Engineer: The target is a DUF3977 family protein from Shouchella: MKYIECGWGNRWVLRTEVEHRDGSETEYRGWKGPVSVQSVYFRLWVGQTILILDSKEGWKRQQKTQSRFKCVVGLVSN

The starting antibody Fv, numbered sequentially along each chain: VH: QVKLVESGGGVVQPGRSLRLSCEASGFFFSYGYMHWVRQAPGKGLEWVAVIFLYRDYEYYADSVKGRFTISRDNSKNTVFMQMDSLRAEDTAVYYCHRILKLHPDYDAYWGQGTLVTVSS VL: DIQMTQSPSTLSASVGDRVTITCRASQFINDKVAWYQQKPGKAPKLLIYKANILESGVPSRFSGSGSETHFTLTISSLQPDDVATYYCQETYLARTTFGQGTKVEIK

Folding the sequences together gives this model.
Amino acid sequence: MKYIECGWGNRWVLRTEVEHRDGSETEYRGWKGPVSVQSVYFRLWVGQTILILDSKEGWKRQQKTQSRFKCVVGLVSN
Amino acid sequence: QVKLVESGGGVVQPGRSLRLSCEASGFFFSYGYMHWVRQAPGKGLEWVAVIFLYRDYEYYADSVKGRFTISRDNSKNTVFMQMDSLRAEDTAVYYCHRILKLHPDYDAYWGQGTLVTVSS
Amino acid sequence: DIQMTQSPSTLSASVGDRVTITCRASQFINDKVAWYQQKPGKAPKLLIYKANILESGVPSRFSGSGSETHFTLTISSLQPDDVATYYCQETYLARTTFGQGTKVEIK
Repeated sequence: MKYIECGWGNRWVLRTEVEHRDGSETEYRGWKGPVSVQSVYFRLWVGQTILILDSKEGWKRQQKTQSRFKCVVGLVSN
Repeated sequence: QVKLVESGGGVVQPGRSLRLSCEASGFFFSYGYMHWVRQAPGKGLEWVAVIFLYRDYEYYADSVKGRFTISRDNSKNTVFMQMDSLRAEDTAVYYCHRILKLHPDYDAYWGQGTLVTVSS
Repeated sequence: DIQMTQSPSTLSASVGDRVTITCRASQFINDKVAWYQQKPGKAPKLLIYKANILESGVPSRFSGSGSETHFTLTISSLQPDDVATYYCQETYLARTTFGQGTKVEIK
């Protein structure tokens, strides 16, 4: 499983995260390797609210106690 | 609000079976894991099983492998554990436990627990 | 599988004391450690995740440190409400593992 993310308000702009079958993770800077896109997603932190959109799952709103402003756009690949 | 509610615990004799359920709300089954974690009376936390919510991967503790089966029904936001060939040492409170570790917000949640007592 | 060795098993301290609990992993786990507080009859409560990030709503007297294989939970000034059992958890593998627990008591 591979995740490629582009973000604002984070310490990174573009990263790839590989999740291995045992659940361990390897993080890379930038785009890594070919992709077989399974879904795309968007997360937005505005105030105490997180808006979550996923191309397979739809959308959801969550509330948190800390106020933040940041966003992430990503894809899930095999 | 994320909420996990376990059910299906009870008192049973050794060799019998029980099926536990964990109903989840307040999040998507998009990423992460659902675990069963147990705690025998007066003892520490013991991991039992995990299921990936978006893949067909399951892992079991050696103490339950071959006897317990974890499963899921994503349309009902529910995880199950079928417990067969129960033994006295399986007596514990069983917790449903969620970890989401692939996103900037690390989410870890616990249900209230359901008691399983295996005694002759 | 990863072994999480937690110490001490029991800790007695006075109100206001600095308390330190240690976990050691049998292999590299990066920063994938969570710390929990558990009071009798209750489910564990998340305190710290990713080794050093304080969960929302947790008092600032709790802090975590460490990386790779050595991790600590610190209570800077022990309060009566902090009497509980504390657990570390490695979240590096899907086959997660807990430490044995540390019971914290007031003298």

Analyst: All structures and changes in binding discussed here come from computation, not from measurement.

Engineer: What does VH F28V+S30D+Y59F do?

Analyst: Predicted affinity falls sharply. In the starting design, VH F28 in CDR-H1 lies against target I52 and the stretch from E57 to K60, VH S30 grazes E57, and VH Y59 hydrogen-bonds to the backbone of target R21. The variant has no reliable pose. A lost ring, an acid beside E57 and a missing hydroxyl could each contribute.

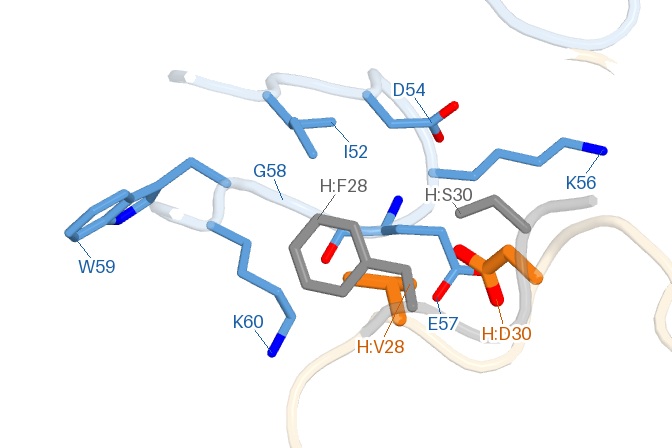
VH F28V+S30D laid onto the earlier pose near target I52 and E57 to K60, with old side chains gray, new ones orange and target residues blue. The close-ups each come from a single predicted structure, whose polar contacts are dashed; a bond that most other predictions lack is treated as absent in the text.

Engineer: And VL S56Q, in CDR-L2?

Analyst: The score is essentially unchanged. Serine's hydrogen bond to target T65 becomes a packing contact from glutamine, while VH Y31 loses touch with target V76. That hydrogen bond seems dispensable, and the starting design remains the template.

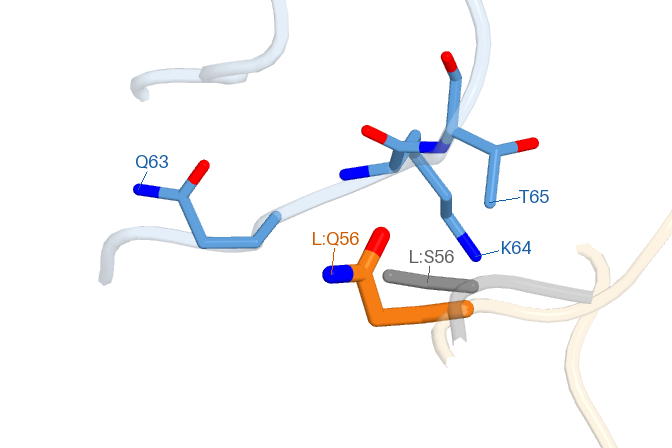
VL S56Q beside target Q63, K64 and T65.

Engineer: What about VH Y31L, in CDR-H1?

Analyst: Predicted binding stays about level. The tyrosine rests on target V76, whereas leucine finds no lasting partner, so the ring probably contributes little in this pose. The mutation is not kept.

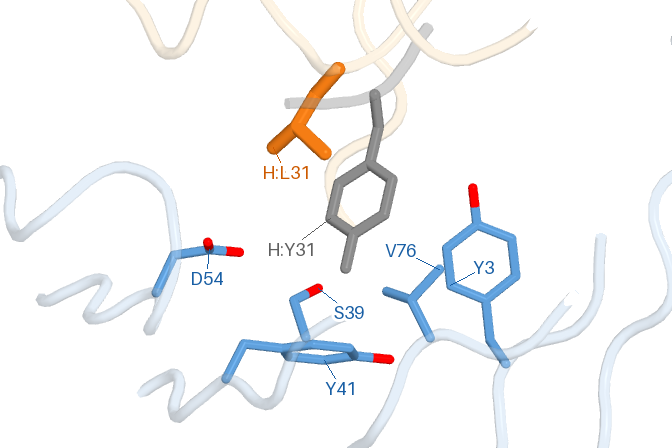
VH Y31L near target S39, D54 and V76.

Engineer: How does VH H103Y+P104L fare, in CDR-H3?

Analyst: It is predicted to improve binding and becomes the template. VH H103 lies against target R43 and VH P104 against W45; now the tyrosine meets R15 and E27, and the leucine meets N10 and K70. The backbone of VH F29 also gains a hydrogen bond to target E57. Removing proline may let the loop settle differently, but neither mutation can be credited alone.

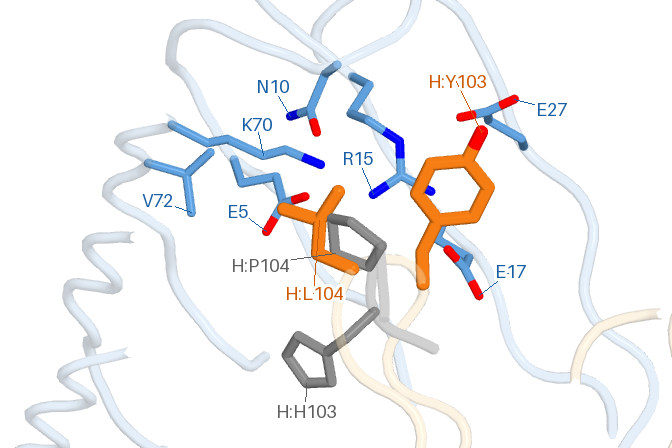
VH H103Y+P104L among target N10, R15, E27 and K70.

Engineer: Starting from there, what about VH F52L+Y54I+L104N?

Analyst: By the score, it is far inferior. In CDR-H2, VH L52 loses the phenylalanine's faint contacts, and VH I54 still touches target M1 but cannot make tyrosine's hydrogen bond to E19. VH N104 trades target N10 and K70 for packing and a hydrogen bond with R15. The bonds from VH F29 and Y59 disappear too, so the losses plausibly outweigh that gain.

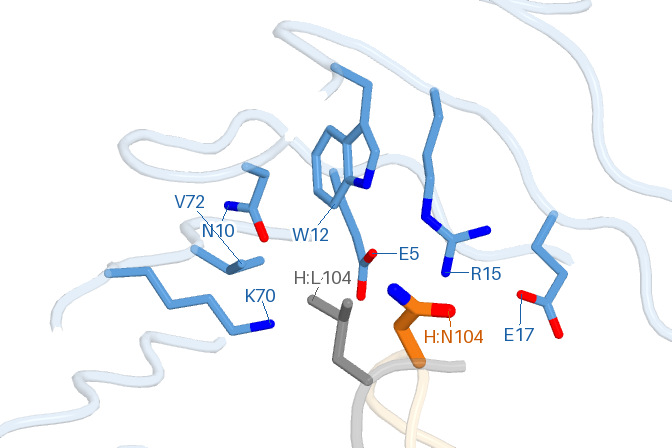
VH L104N near target N10, R15 and K70.

Engineer: What happens with VH K101R, in CDR-H3?

Analyst: Predicted affinity falls, and the lysine stays. Arginine keeps the hydrogen bond to the target G23 backbone and the packing on E25, and adds salt bridges to E19 and E25. The VH F29 bond to target E57 is lost, but the contacts do not clearly explain the decline.

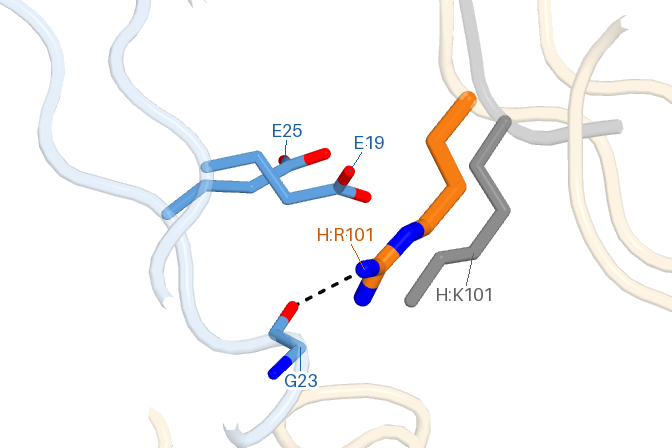
VH K101R beside target E19, G23 and E25.

Engineer: And VH L102I+L104P?

Analyst: This pair is predicted to impair binding. VH I102 keeps leucine's contact with target Y3 but exchanges R43 for E19 and E25. VH P104 leaves target N10 and K70 for I52, and the VH F29 bond again goes. Proline and the beta-branched isoleucine both restrict the backbone, which may not suit this loop.

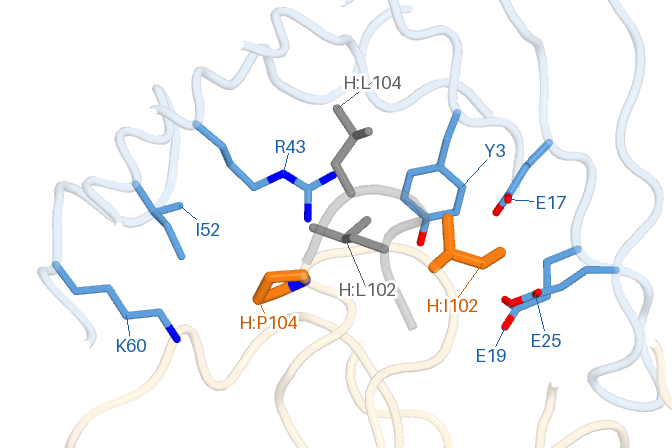
VH L102I+L104P with target Y3, E19, E25, R43 and I52.

Engineer: What does VL S56P do?

Analyst: It is inferior by the score. In this template the serine only brushes target Q63, K64 and T65, and proline holds no contact at all, although VH Y103 picks up target E5. With so little lost directly, I suspect proline's constraint on the CDR-L2 backbone.

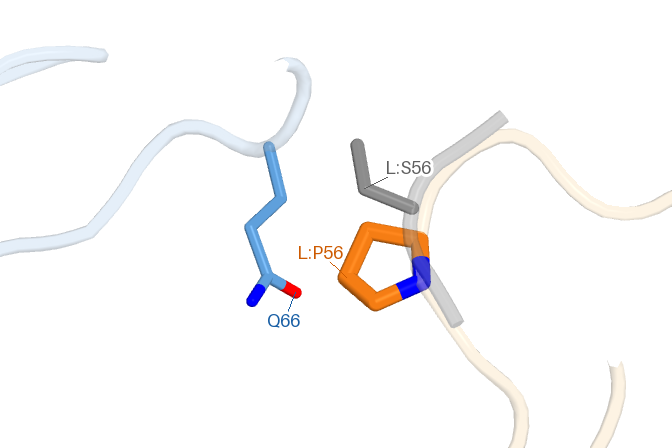
VL S56P near target Q66.

Engineer: How about VH F28D+Y103K with VL L93N?

Analyst: Predicted binding deteriorates greatly. The template sets VH F28 on the target patch around I52 and W59, VH Y103 on R15 and E27, and VL L93, in CDR-L3, on D22. With these replaced by charged or polar residues, no dependable pose emerges. Aspartate near target D54 and E57 is one plausible liability, though the mutations cannot be separated.

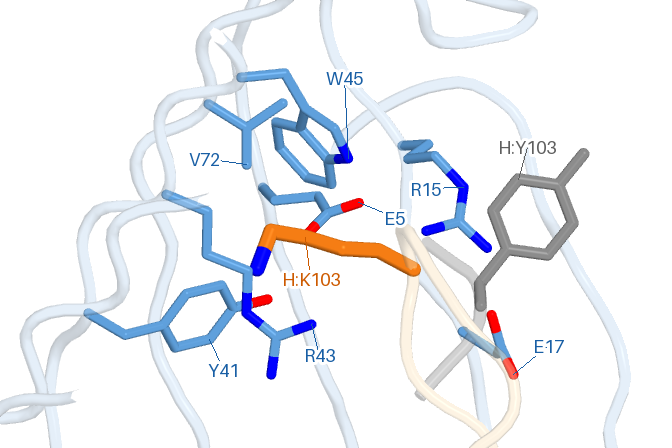
VH Y103K laid onto the earlier pose near target E5, R15, E17 and R43.

Engineer: And VH D107E, in CDR-H3?

Analyst: Predicted affinity rises, making this the new template. Aspartate forms a salt bridge with target K60 and a hydrogen bond with Q62; the longer glutamate pairs with R43, and the pose shifts. VH Q1, G26 and F28 gain contacts with target Q63, Q62 and L53 respectively, while VH F29 lets go of E57 and VH K101 stops packing on E25. The charge is the same, so extra reach probably allows a better fit along this basic surface.

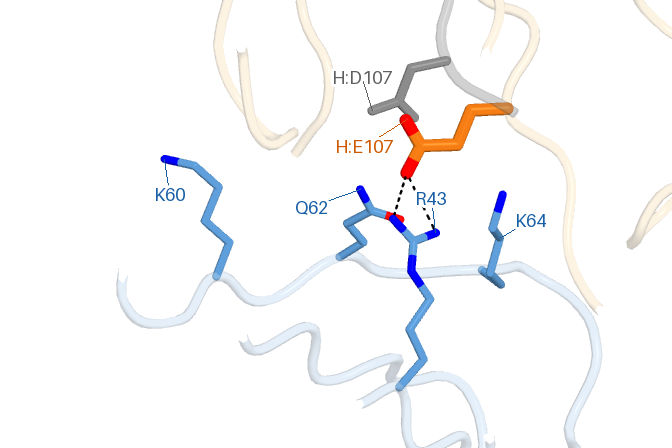
VH D107E among target R43, K60, Q62 and K64.

Engineer: What does VL S56Y do on that template?

Analyst: It makes no real difference to the score and is not adopted. Where serine skims target K64 to Q66, tyrosine lies against Q48, Q63 and K64. The pose moves, bringing VH Y31 to target E57, the VH Y106 backbone to K64 and VH E107 to K60. The newly acquired contacts of VH Q1, G26 and F28 vanish, so gains and losses may cancel.

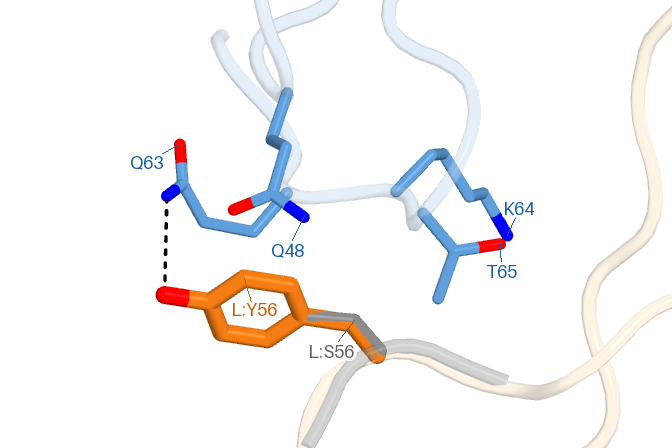
VL S56Y beside target Q48, Q63, K64 and T65.

Engineer: What about VH L102K+D105E?

Analyst: The variant is inferior by the score. VH L102 sits against target Y41 and R43, whereas lysine touches Y3. VH E105 still rests on target R43 and W45 but lacks aspartate's salt bridge to R43, and VH S30 loses its backbone bond to E57. The missing bridge or the new charge at a packing position could be responsible.

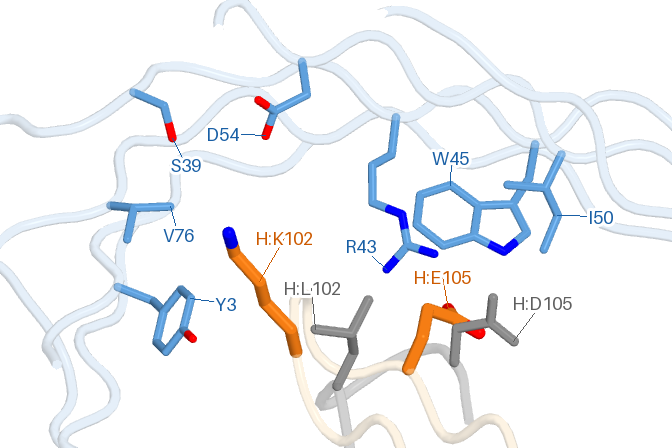
VH L102K+D105E near target Y3, R43 and W45.

Engineer: And VH F27Y+Y103N?

Analyst: Predicted affinity drops steeply. Either ring at VH 27, in CDR-H1, is marginal to the interface. VH Y103, however, now packs against target V13, R15, E17 and E27, hydrogen-bonds to R15, and bonds through its backbone to E5 and E17. Asparagine abandons these for packing and a hydrogen bond with R43. Leaving that site is the likelier cause, although it is not isolated.

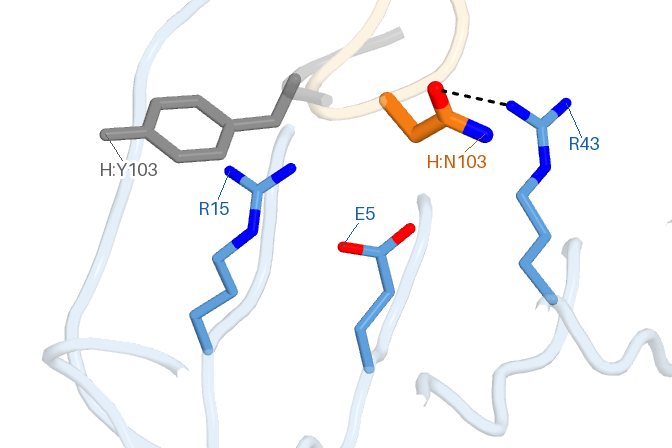
VH Y103N with target E5, R15 and R43.

Engineer: How does VH F28R with VL Y92F fare?

Analyst: It is predicted to impair binding severely. VL F92, in CDR-L3, preserves tyrosine's packing and backbone hydrogen bond with target S24. VH R28 gives up the phenylalanine's broad footprint across target I52 to D54 and E57 to K60, merely grazing E57 and K60. That points toward the lost ring, and a new salt bridge from VH K101 to target E25 does not compensate.

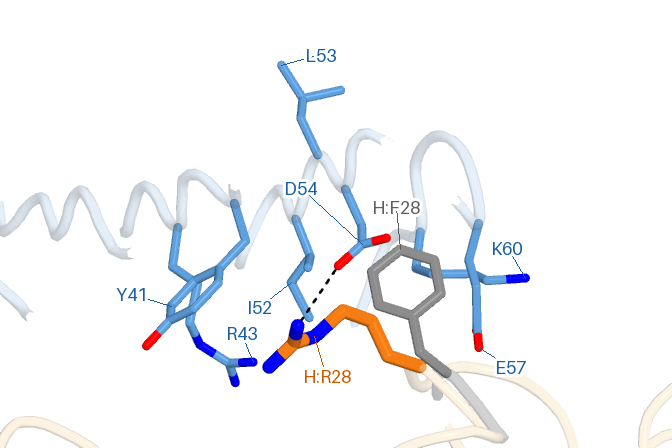
VH F28R near target I52, L53, D54, E57 and K60.

Engineer: What happens with VH S30D+Y33V+Y109F?

Analyst: The result is much inferior by the score. VH D30 gains a salt bridge to target K56 but loses serine's backbone bond to E57 and puts a like charge beside it. VH V33, also in CDR-H1, cannot make tyrosine's hydrogen bonds to target E19 and the G23 backbone. VH F109, in CDR-H3, loses only faint contacts. The pose shifts, and I infer that the CDR-H1 mutations matter most.

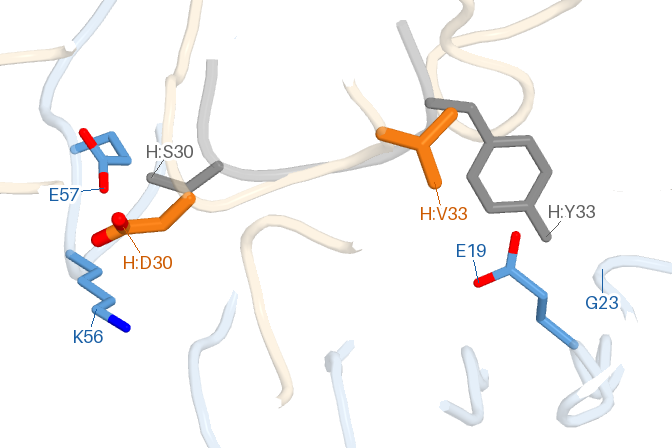
VH S30D+Y33V with target E19, G23, K56 and E57.

Engineer: And VH Y103T with VL K32W+S56Y?

Analyst: This combination is superior by the score and is kept. VH T103 gives up tyrosine's packing but retains hydrogen bonds to target R15 and E17, adding one from its hydroxyl to E17. In CDR-L1, VL W32 replaces lysine's salt bridge to target E25 with packing. VL Y56 goes from serine's glancing contact to lying along target Q48 and Q63 to T65. VL S56Y alone is neutral, so the gain probably involves the other mutations or their combination.

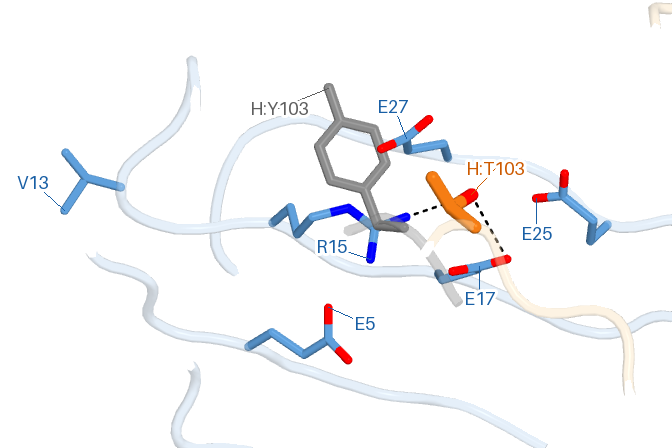
VH Y103T among target E5, R15, E17 and E27.

Engineer: Which design is best overall?

Analyst: That variant, which is far superior to the start by the score and has a confidently predicted interface. It carries VH H103T+P104L+D107E and VL K32W+S56Y.

Its sequence is: VH: QVKLVESGGGVVQPGRSLRLSCEASGFFFSYGYMHWVRQAPGKGLEWVAVIFLYRDYEYYADSVKGRFTISRDNSKNTVFMQMDSLRAEDTAVYYCHRILKLTLDYEAYWGQGTLVTVSS VL: DIQMTQSPSTLSASVGDRVTITCRASQFINDWVAWYQQKPGKAPKLLIYKANILEYGVPSRFSGSGSETHFTLTISSLQPDDVATYYCQETYLARTTFGQGTKVEIK

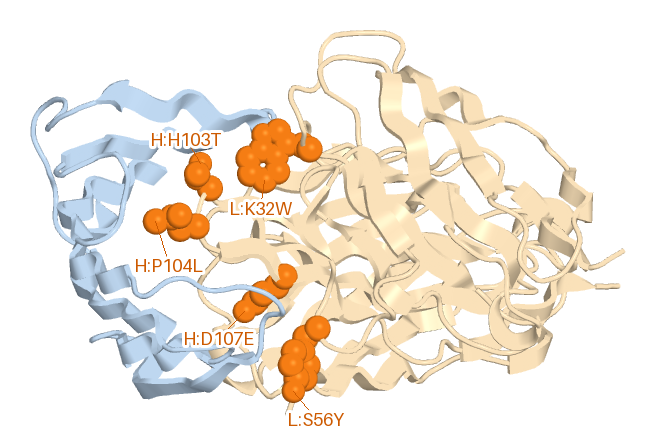
The whole final complex, with the target pale blue, the binder pale orange and side chains that differ from the start as orange spheres.

Engineer: So what does this target want from a binder?

Analyst: The predictions favor a phenylalanine at VH 28, spread over target I52, D54 and E57 to K60, with serine at VH 30 bonding to E57. They also favor tyrosines at VH 33, 54 and 59, hydrogen-bonding to target E19 and the R21 backbone.

In CDR-H3, the preferred pattern is lysine at VH 101 by target G23, and leucines at 102 and 104, which finish against Y3 and against W12 and W45. Between them belongs a residue that engages target R15 and E17, as threonine and tyrosine can. VH D105 and E107 supply acids for target R43 and K60. In the best design, VL W32 and Y56 lay rings against target E25 and Q63 to T65, while VL 92 to 94 hold D22 and S24.

The clearest things to avoid are VH K101R and VL S56P, each unfavorable alone. Every variant that replaces VH F28 or puts aspartate at VH 30 also fares much worse, though always alongside other mutations. An added salt bridge does not guarantee better predicted binding here, so each contact gained needs weighing against those lost elsewhere.